Q: What chemical problem does this site on the DUF7793 domain-containing protein from a Bacteroidota bacterium pose?

A: It mixes greasy side chains, polar loop residues, exposed strand backbone and positive charges. A binder has to cover the greasy parts while compensating any polar groups it takes away from water. All structures and binding effects here are computed estimates, with no experiment behind them.

Q: The target is: METTEDIHILETQSGSTHLREDGIIHFTAKKDCREDLESAKENIEVIRKIAGNQIRPLLVDLRGYVSQTKESRDYYASDEMANYFSYVALIIDNSISGVIGNFYMGINKPIIPTRLFTSEEKAIEWLKSFDKINLSVS

The starting nanobody is: QVQLVEYGGGSVQAGGYLRLSCVASGSSIIDYFFGWYRQAPGKERELVASINDEGGTDYADSVKGRFTISRDNAKNTVYLQMNSLKPEDTAVYYCAAVNAYYPGRTYWGQGTQVTVSS

Predicted starting complex, target first:
């Protein structure tokens, strides 16, 4: 038995995606990425393949991410996303200038609970807190 | 939604200190990330220091050890303590805020001038 199982990382034009052992989907944006609607749809299709028909928490690493078109932002803000994600954590670097953040969620309130972080560890902790709360309520 | 006003700019000699304040109104700052940016004439605006909604901080290498960002949620205010000032710190300093739960927009103050003379 090898020391670890292979992690299935799927590449797209704008980043890479894998399913963590804890069930969180982890997307890492490519540096200097300029995402359009086509690349956004590609990312969602990859996520659907990895998630195995389960709605899962999403961890998005945007450090180095440059821009999105309006159509890409609108797609990610659409009601369709609730079919794929339960909660979204966004990791940004110490630059809070709004190149990415100003336009990520558009004008409408996101349907999926979404939060910014500057620490990957705290983002994961936040995503996991909902599983514990949901289990204790049900 | 939130409006930001910077205070505390001015002229100081090299080696001196200043403390900037960013006073917020219209909303509580409890769920906001803040950054101090600066822009010298002919240069791009650059991030100097940031503080997240839980008080975690980060700094540009050029100011690390000399500048300290802090927040007082009860006073709805974010601060930048600037020590050991150098002429290259001369710039307009801007406060910026992003809501952690609704991050589609950055709010900016009007800026305050800091001038460091040798």
């Amino acid at each position: 038995m090898e020391t670890t199982e292979d992690i299935h990382i799927l590449e797209t034009q704008s980043g890479s995606t894998h399913l963590r052992e804890d069930g969180i989907i982890h997307f890492t944006a490519k540096k200097d990425c300029r995402e359009d609607l086509e690349s956004a749809k590609e990312n969602i299709e990859v996520i659907r393949k990895i998630a195995g028909n389960q709605i899962r928490p999403l961890l998005v690493d945007l450090r180095g991410y440059v821009s999105q078109t309006k159509e890409s932002r609108d797609y990610y803000a659409s009601d369709e996303m609730a079919n794929y994600f339960s909660y979204v954590a966004l990791i940004i670097d110490n630059s809070i200038s709004g190149v990415i953040g100003n336009f990520y969620m558009g004008i409408n309130k996101p349907i999926i609970p979404t939060r910014l972080f500057t620490s990957e560890e705290k983002a994961i902790e936040w995503l996991k807190s909902f599983d514990k709360i949901n289990l204790s309520v049900s | 939604q939130v409006q930001l006003v910077e205070y505390g700019g001015g002229s100081v000699q090299a080696g001196g200190y200043l403390r900037l304040s960013c006073v917020a109104s219209g909303s509580s700052i409890i769920d906001y990330f803040f950054g101090w940016y600066r822009q010298a004439p002919g240069k791009e605006r650059e991030l100097v220091a940031s503080i997240n909604d839980e008080g975690g901080t980060d700094y540009a290498d050029s100011v690390k050890g000399r500048f300290t960002i802090s927040r007082d949620n009860a006073k709805n205010t974010v601060y930048l303590q600037m020590n050991s000032l150098k002429p290259e710190d001369t710039a307009v300093y801007y406060c910026a805020a992003v809501n952690a739960y609704y991050p589609g927009r950055t709010y900016w103050g009007q800026g305050t001038q800091v001038t460091v003379s040798s």

Numbering is sequential along each chain. Call the best design so far the template. Is the G104N variant predicted to hold the target more tightly?

A: Seemingly not; its grip stays similar. In CDR3, glycine only grazes the target, whereas asparagine hydrogen-bonds to the backbone of target N108. That bond may merely replace one with water. The template stays.

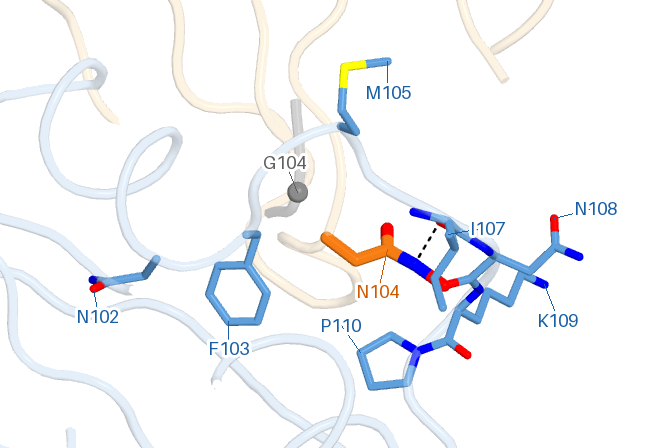
G104N near target M105 and N108, with the old side chain gray, the new one orange and target residues blue. Each close-up shows one of several predicted models, with close polar atoms joined by dashes; the discussion ignores those that don't recur across predictions.

Q: I'm tempted to drop I30S+A100V. Would I miss a better binder?

A: Yes, keep it; predicted binding improves, making it the template. CDR1 position 30 has no steady contact either way. In CDR3, valine preserves alanine's backbone hydrogen bond with target L116 and adds packing against R115 and L116. That plausibly explains the gain, though neither substitution is isolated.

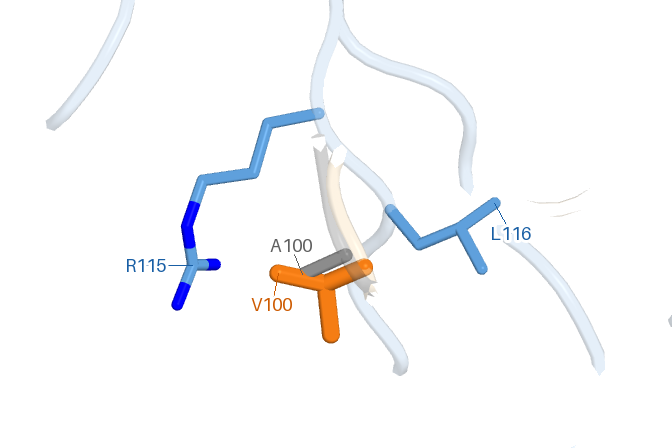
A100V beside target R115 and L116.

Q: Is G35V+S50T+P103M a predicted improvement or regression?

A: A large regression, with no reliable bound arrangement. In the template, binder G35 and S50 lie against target I96, and P103 rests on target Y104 and L116. Added bulk or the loss of proline's rigidity could be responsible.

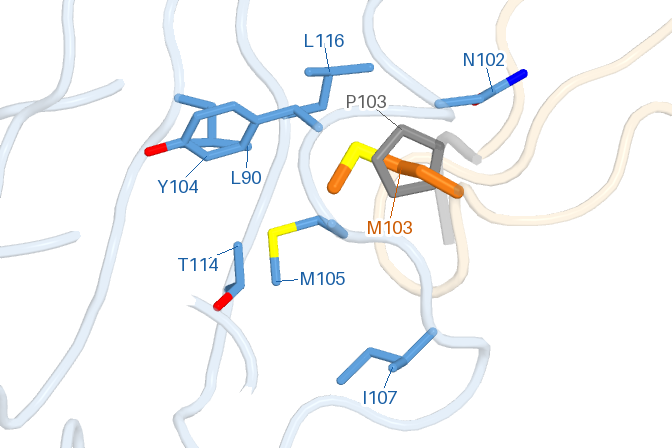
P103M among target L90, Y104 and L116.

Q: True or false: D58N+V100A is expected to favor binding.

A: False; it is expected to disfavor it. In CDR2, N58 packs against target N94, which aspartate only brushed. A100 keeps the backbone bond but gives up valine's packing on target R115 and L116. This again suggests valine is useful, and the template stands.

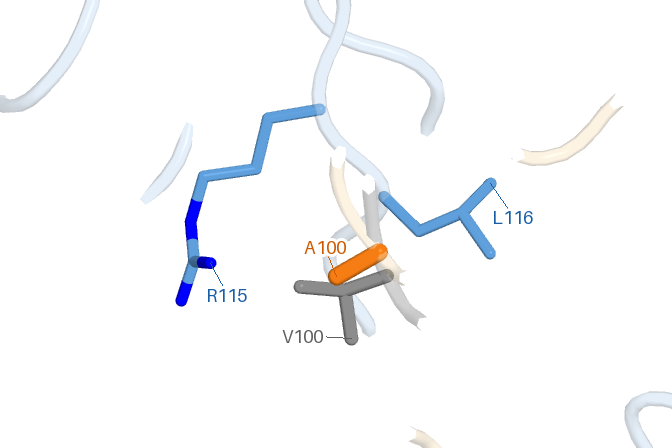
V100A beside target R115 and L116.

Q: Is F33M+V98Y predicted to improve on the template?

A: No, it is a long step backward, and its placement becomes uncertain. The template's F33 covers target I92, I96 and T118, while its V98 meets target I96, V99 and I100. Methionine lacks the flat ring, and tyrosine may be too large; either could spoil this hydrophobic patch.

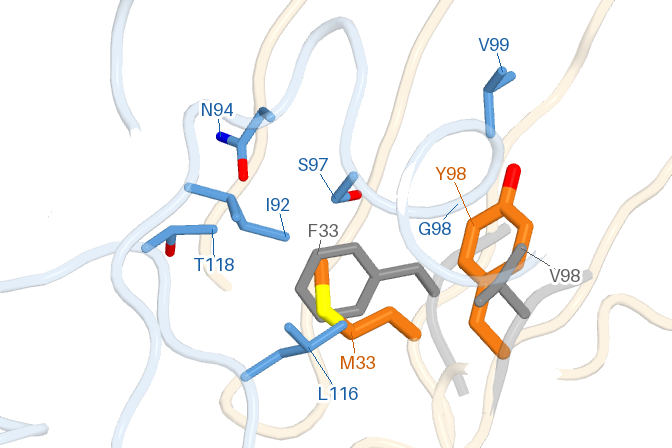
F33M+V98Y near target I92, V99 and L116.

Q: Rate G104N on the current template: helps, hurts or neutral?

A: Neutral, by prediction, so it is left out. Asparagine now leans on target M105, where glycine made only glancing contacts nearby. Its partner differs from last time, suggesting it has no settled role.

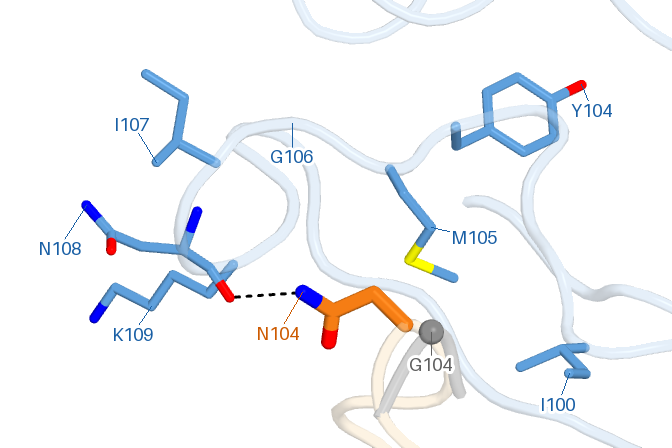
G104N near target Y104, M105 and I107.

Q: Is S50T+E54D+G56S modelled to grip more tightly?

A: Seemingly yes, and it becomes the template. All are in CDR2. Position 50 trades packing on target I96 for a light touch on N94. D54 keeps glutamate's salt bridge with target K122, and position 56 goes from grazing N94 to grazing K122. Binder D58 gains a hydrogen bond to N94, but the contacts single out no cause.

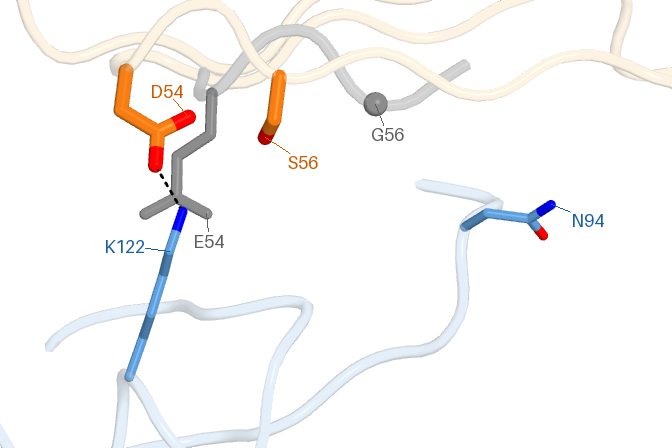
E54D+G56S with target N94 and K122.

Q: Would skipping T50R mean missing a better binder?

A: Yes; it is predicted to bind better and is carried forward. Threonine hardly reaches target N94. Arginine hydrogen-bonds to that residue's backbone and lies against N94, I96 and T118. Its long aliphatic stem and polar tip seem to suit this mixed surface. Binder T106 also gains a bond to the backbone of target I96.

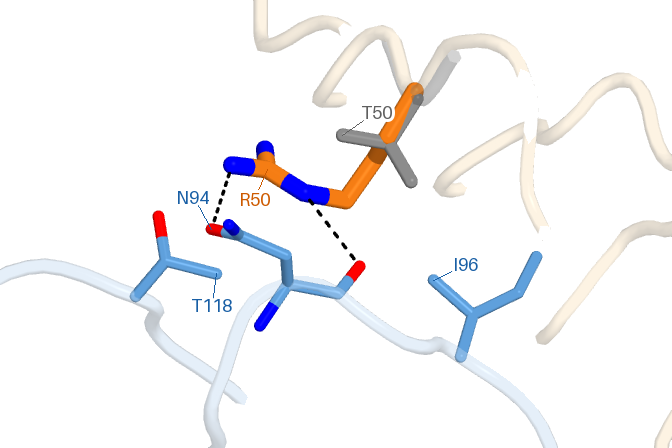
T50R with target N94, I96 and T118.

Q: Is F33Q+G104I an improvement or a regression in predicted binding?

A: A steep regression, without a trustworthy pose. Polar glutamine replaces a ring that sits on target I92, I96, L116, F117 and T118. Isoleucine also adds branched bulk where glycine skims the target. Lost hydrophobic cover is a likely cause, but the effects cannot be separated.

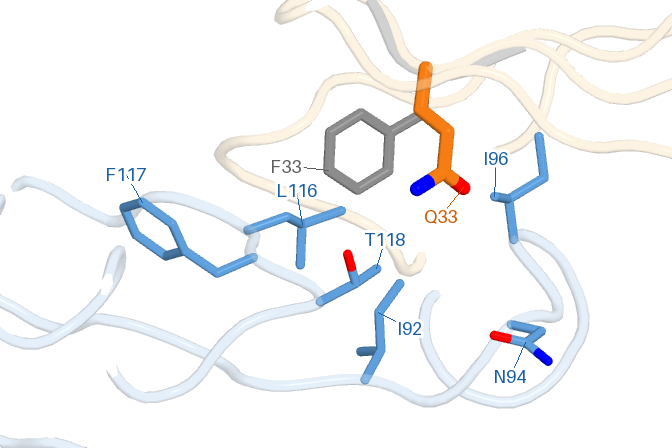
F33Q laid onto the earlier design's pose, near target I92, I96 and F117.

Q: True or false: the predictions favor V100I+Y101G.

A: False; they strongly disfavor it, and no convincing complex emerges. In the template, V100 pairs with the backbone of target L116, while Y101 packs against and hydrogen-bonds to target R115. Glycine removes that side chain and may loosen CDR3; isoleucine may also crowd the strand.

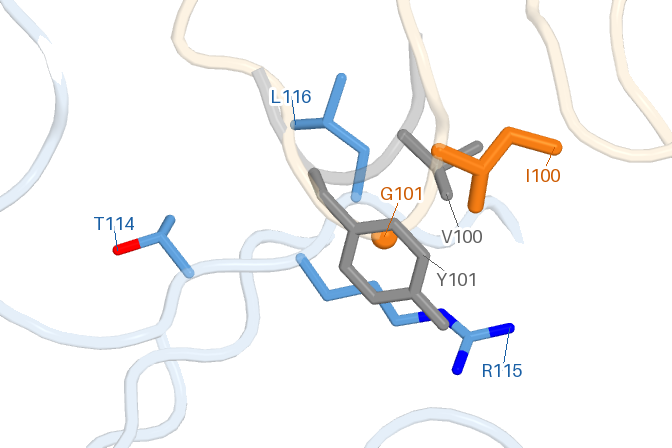
V100I+Y101G beside target T114, R115 and L116.

Q: Is N52T+G104M+R105V expected to beat the template?

A: No, it falls far behind. The shorter T52 loses asparagine's hydrogen bond to target T118. M104 packs against target Y104, beyond glycine's slight contacts, and V105 loses arginine's faint touch on target I107. Binder Y37 also loses a bond to target S95, hinting at a wider shift.

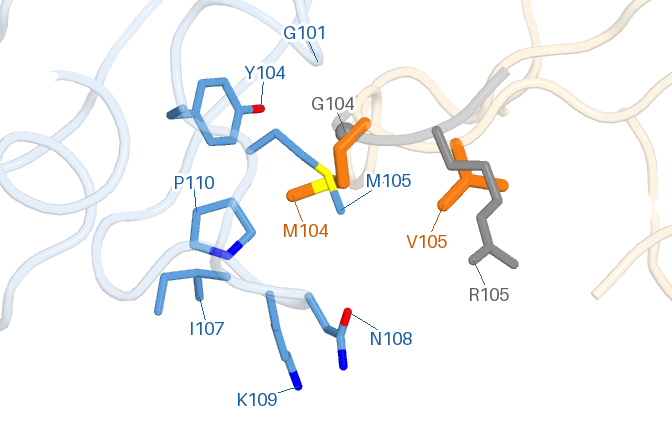
G104M+R105V near target Y104, M105 and I107.

Q: Rate D58T+V98I: helps, hurts or neutral?

A: It helps, by prediction, and becomes the template. T58 still rests on target N94 but lacks aspartate's hydrogen bond. I98 keeps valine's contacts with target I96 and L116 and also reaches target I100. The extra carbon may fill a hydrophobic gap, though removing the charge at 58 could contribute.

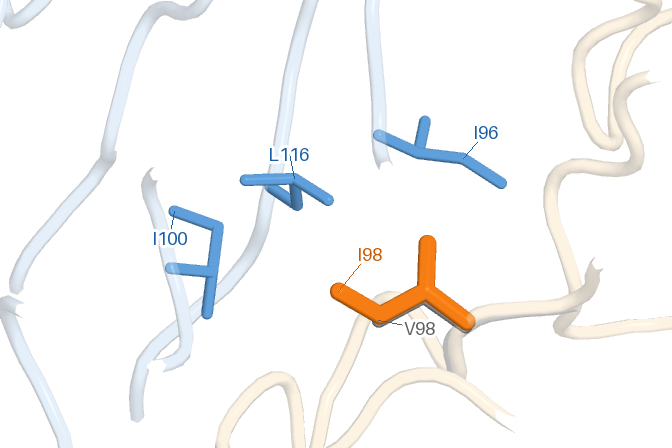
V98I among target I96, I100 and L116.

Q: Does D53Y+G104K hold on more tightly in the model?

A: Seemingly not; its grip loosens drastically and the pose is unresolved. Tyrosine cannot replace D53's salt bridge with target R115. Lysine puts length and charge where glycine brushes target Y104 and M105. Either might be costly.

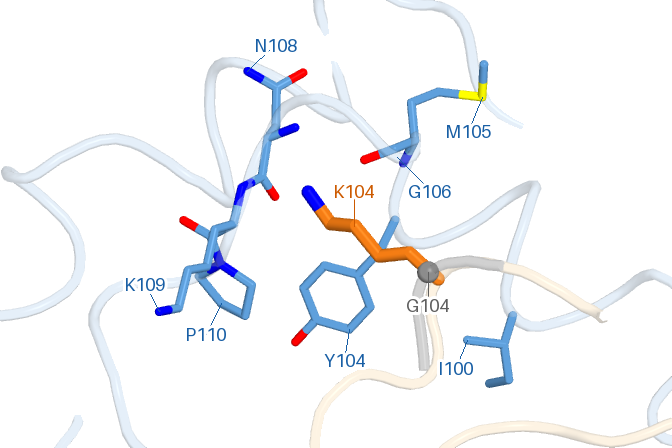
G104K laid onto the earlier design's pose, near target Y104 and M105.

Q: If I drop T58A, do I lose a better binder?

A: No, predicted binding is about the same, so threonine stays. Alanine also packs against target N94, suggesting that threonine's hydroxyl and methyl add little.

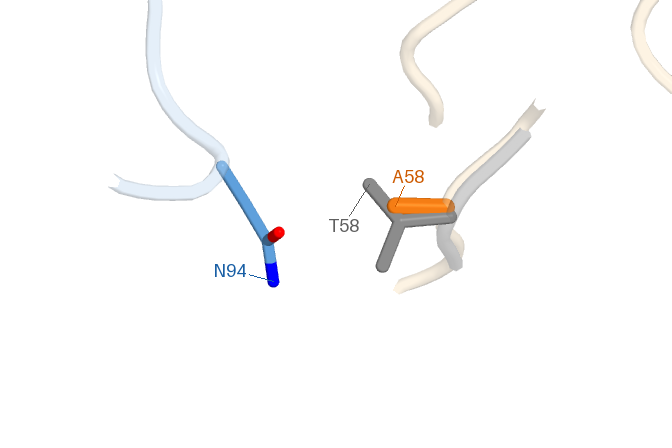
T58A beside target N94.

Q: Is I98L+P103L a computed improvement or regression?

A: A large regression. L98 retains target I96 and L116 but loses I100. L103 keeps proline's contacts with target Y104 and L116 and adds L90. Both remain hydrophobic, so side-chain shape or lost loop rigidity may be the issue.

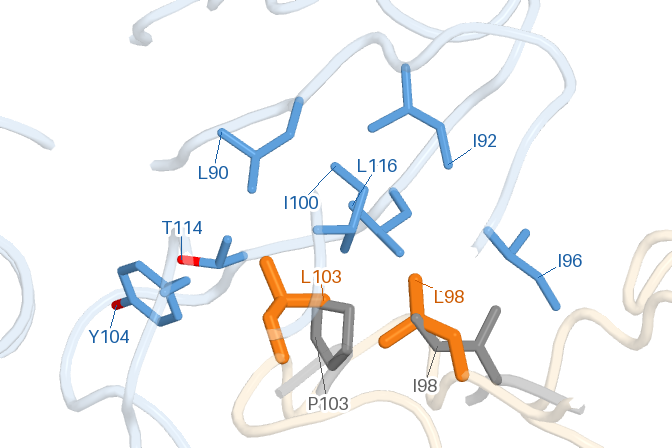
I98L+P103L near target L90, I96, I100 and L116.

Q: Which design comes out best overall?

A: The template from the D58T+V98I step, carrying I30S+S50R+E54D+G56S+D58T+V98I+A100V. It is predicted to bind far better than the start, with a confidently modelled interface.

Its sequence is: QVQLVEYGGGSVQAGGYLRLSCVASGSSISDYFFGWYRQAPGKERELVARINDDGSTTYADSVKGRFTISRDNAKNTVYLQMNSLKPEDTAVYYCAAINVYYPGRTYWGQGTQVTVSS

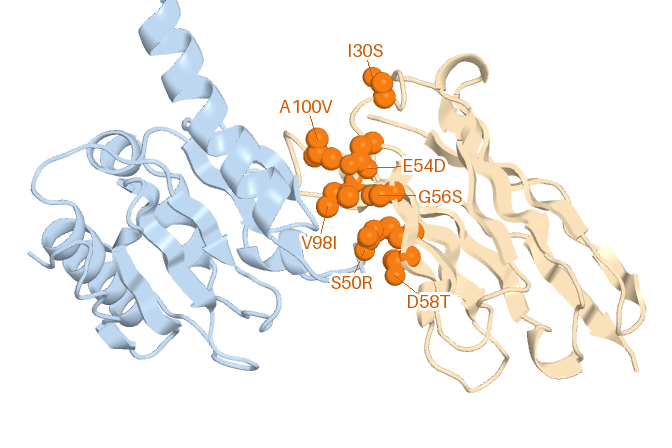
The whole final complex, target pale blue and binder pale orange, with side chains that differ from the start as orange spheres.

Q: What does this target want from a binder?

A: The predictions favor closely fitted hydrophobic groups: binder F33 and I98 over the patch around target I96 and L116, V100 along the strand at L116, and P103 against target Y104 and L116.

Around these, they favor matched polar partners. Binder R50 and framework Y37 bond to the backbone of the target's N94–S97 loop, and N52 bonds to target T118. Acidic binder residues 53 and 54 meet target R115 and K122, with Y101 also engaging R115. Arginine at 50 is the only gain traced to a single substitution.

Binder position 58 accepts threonine or alanine, and 104 accepts glycine or asparagine. The predictions argue against replacing F33 or P103, removing the partners of target R115 or T118, or putting tyrosine or leucine at 98 or larger residues at 104, although each of those losses involves several substitutions at once.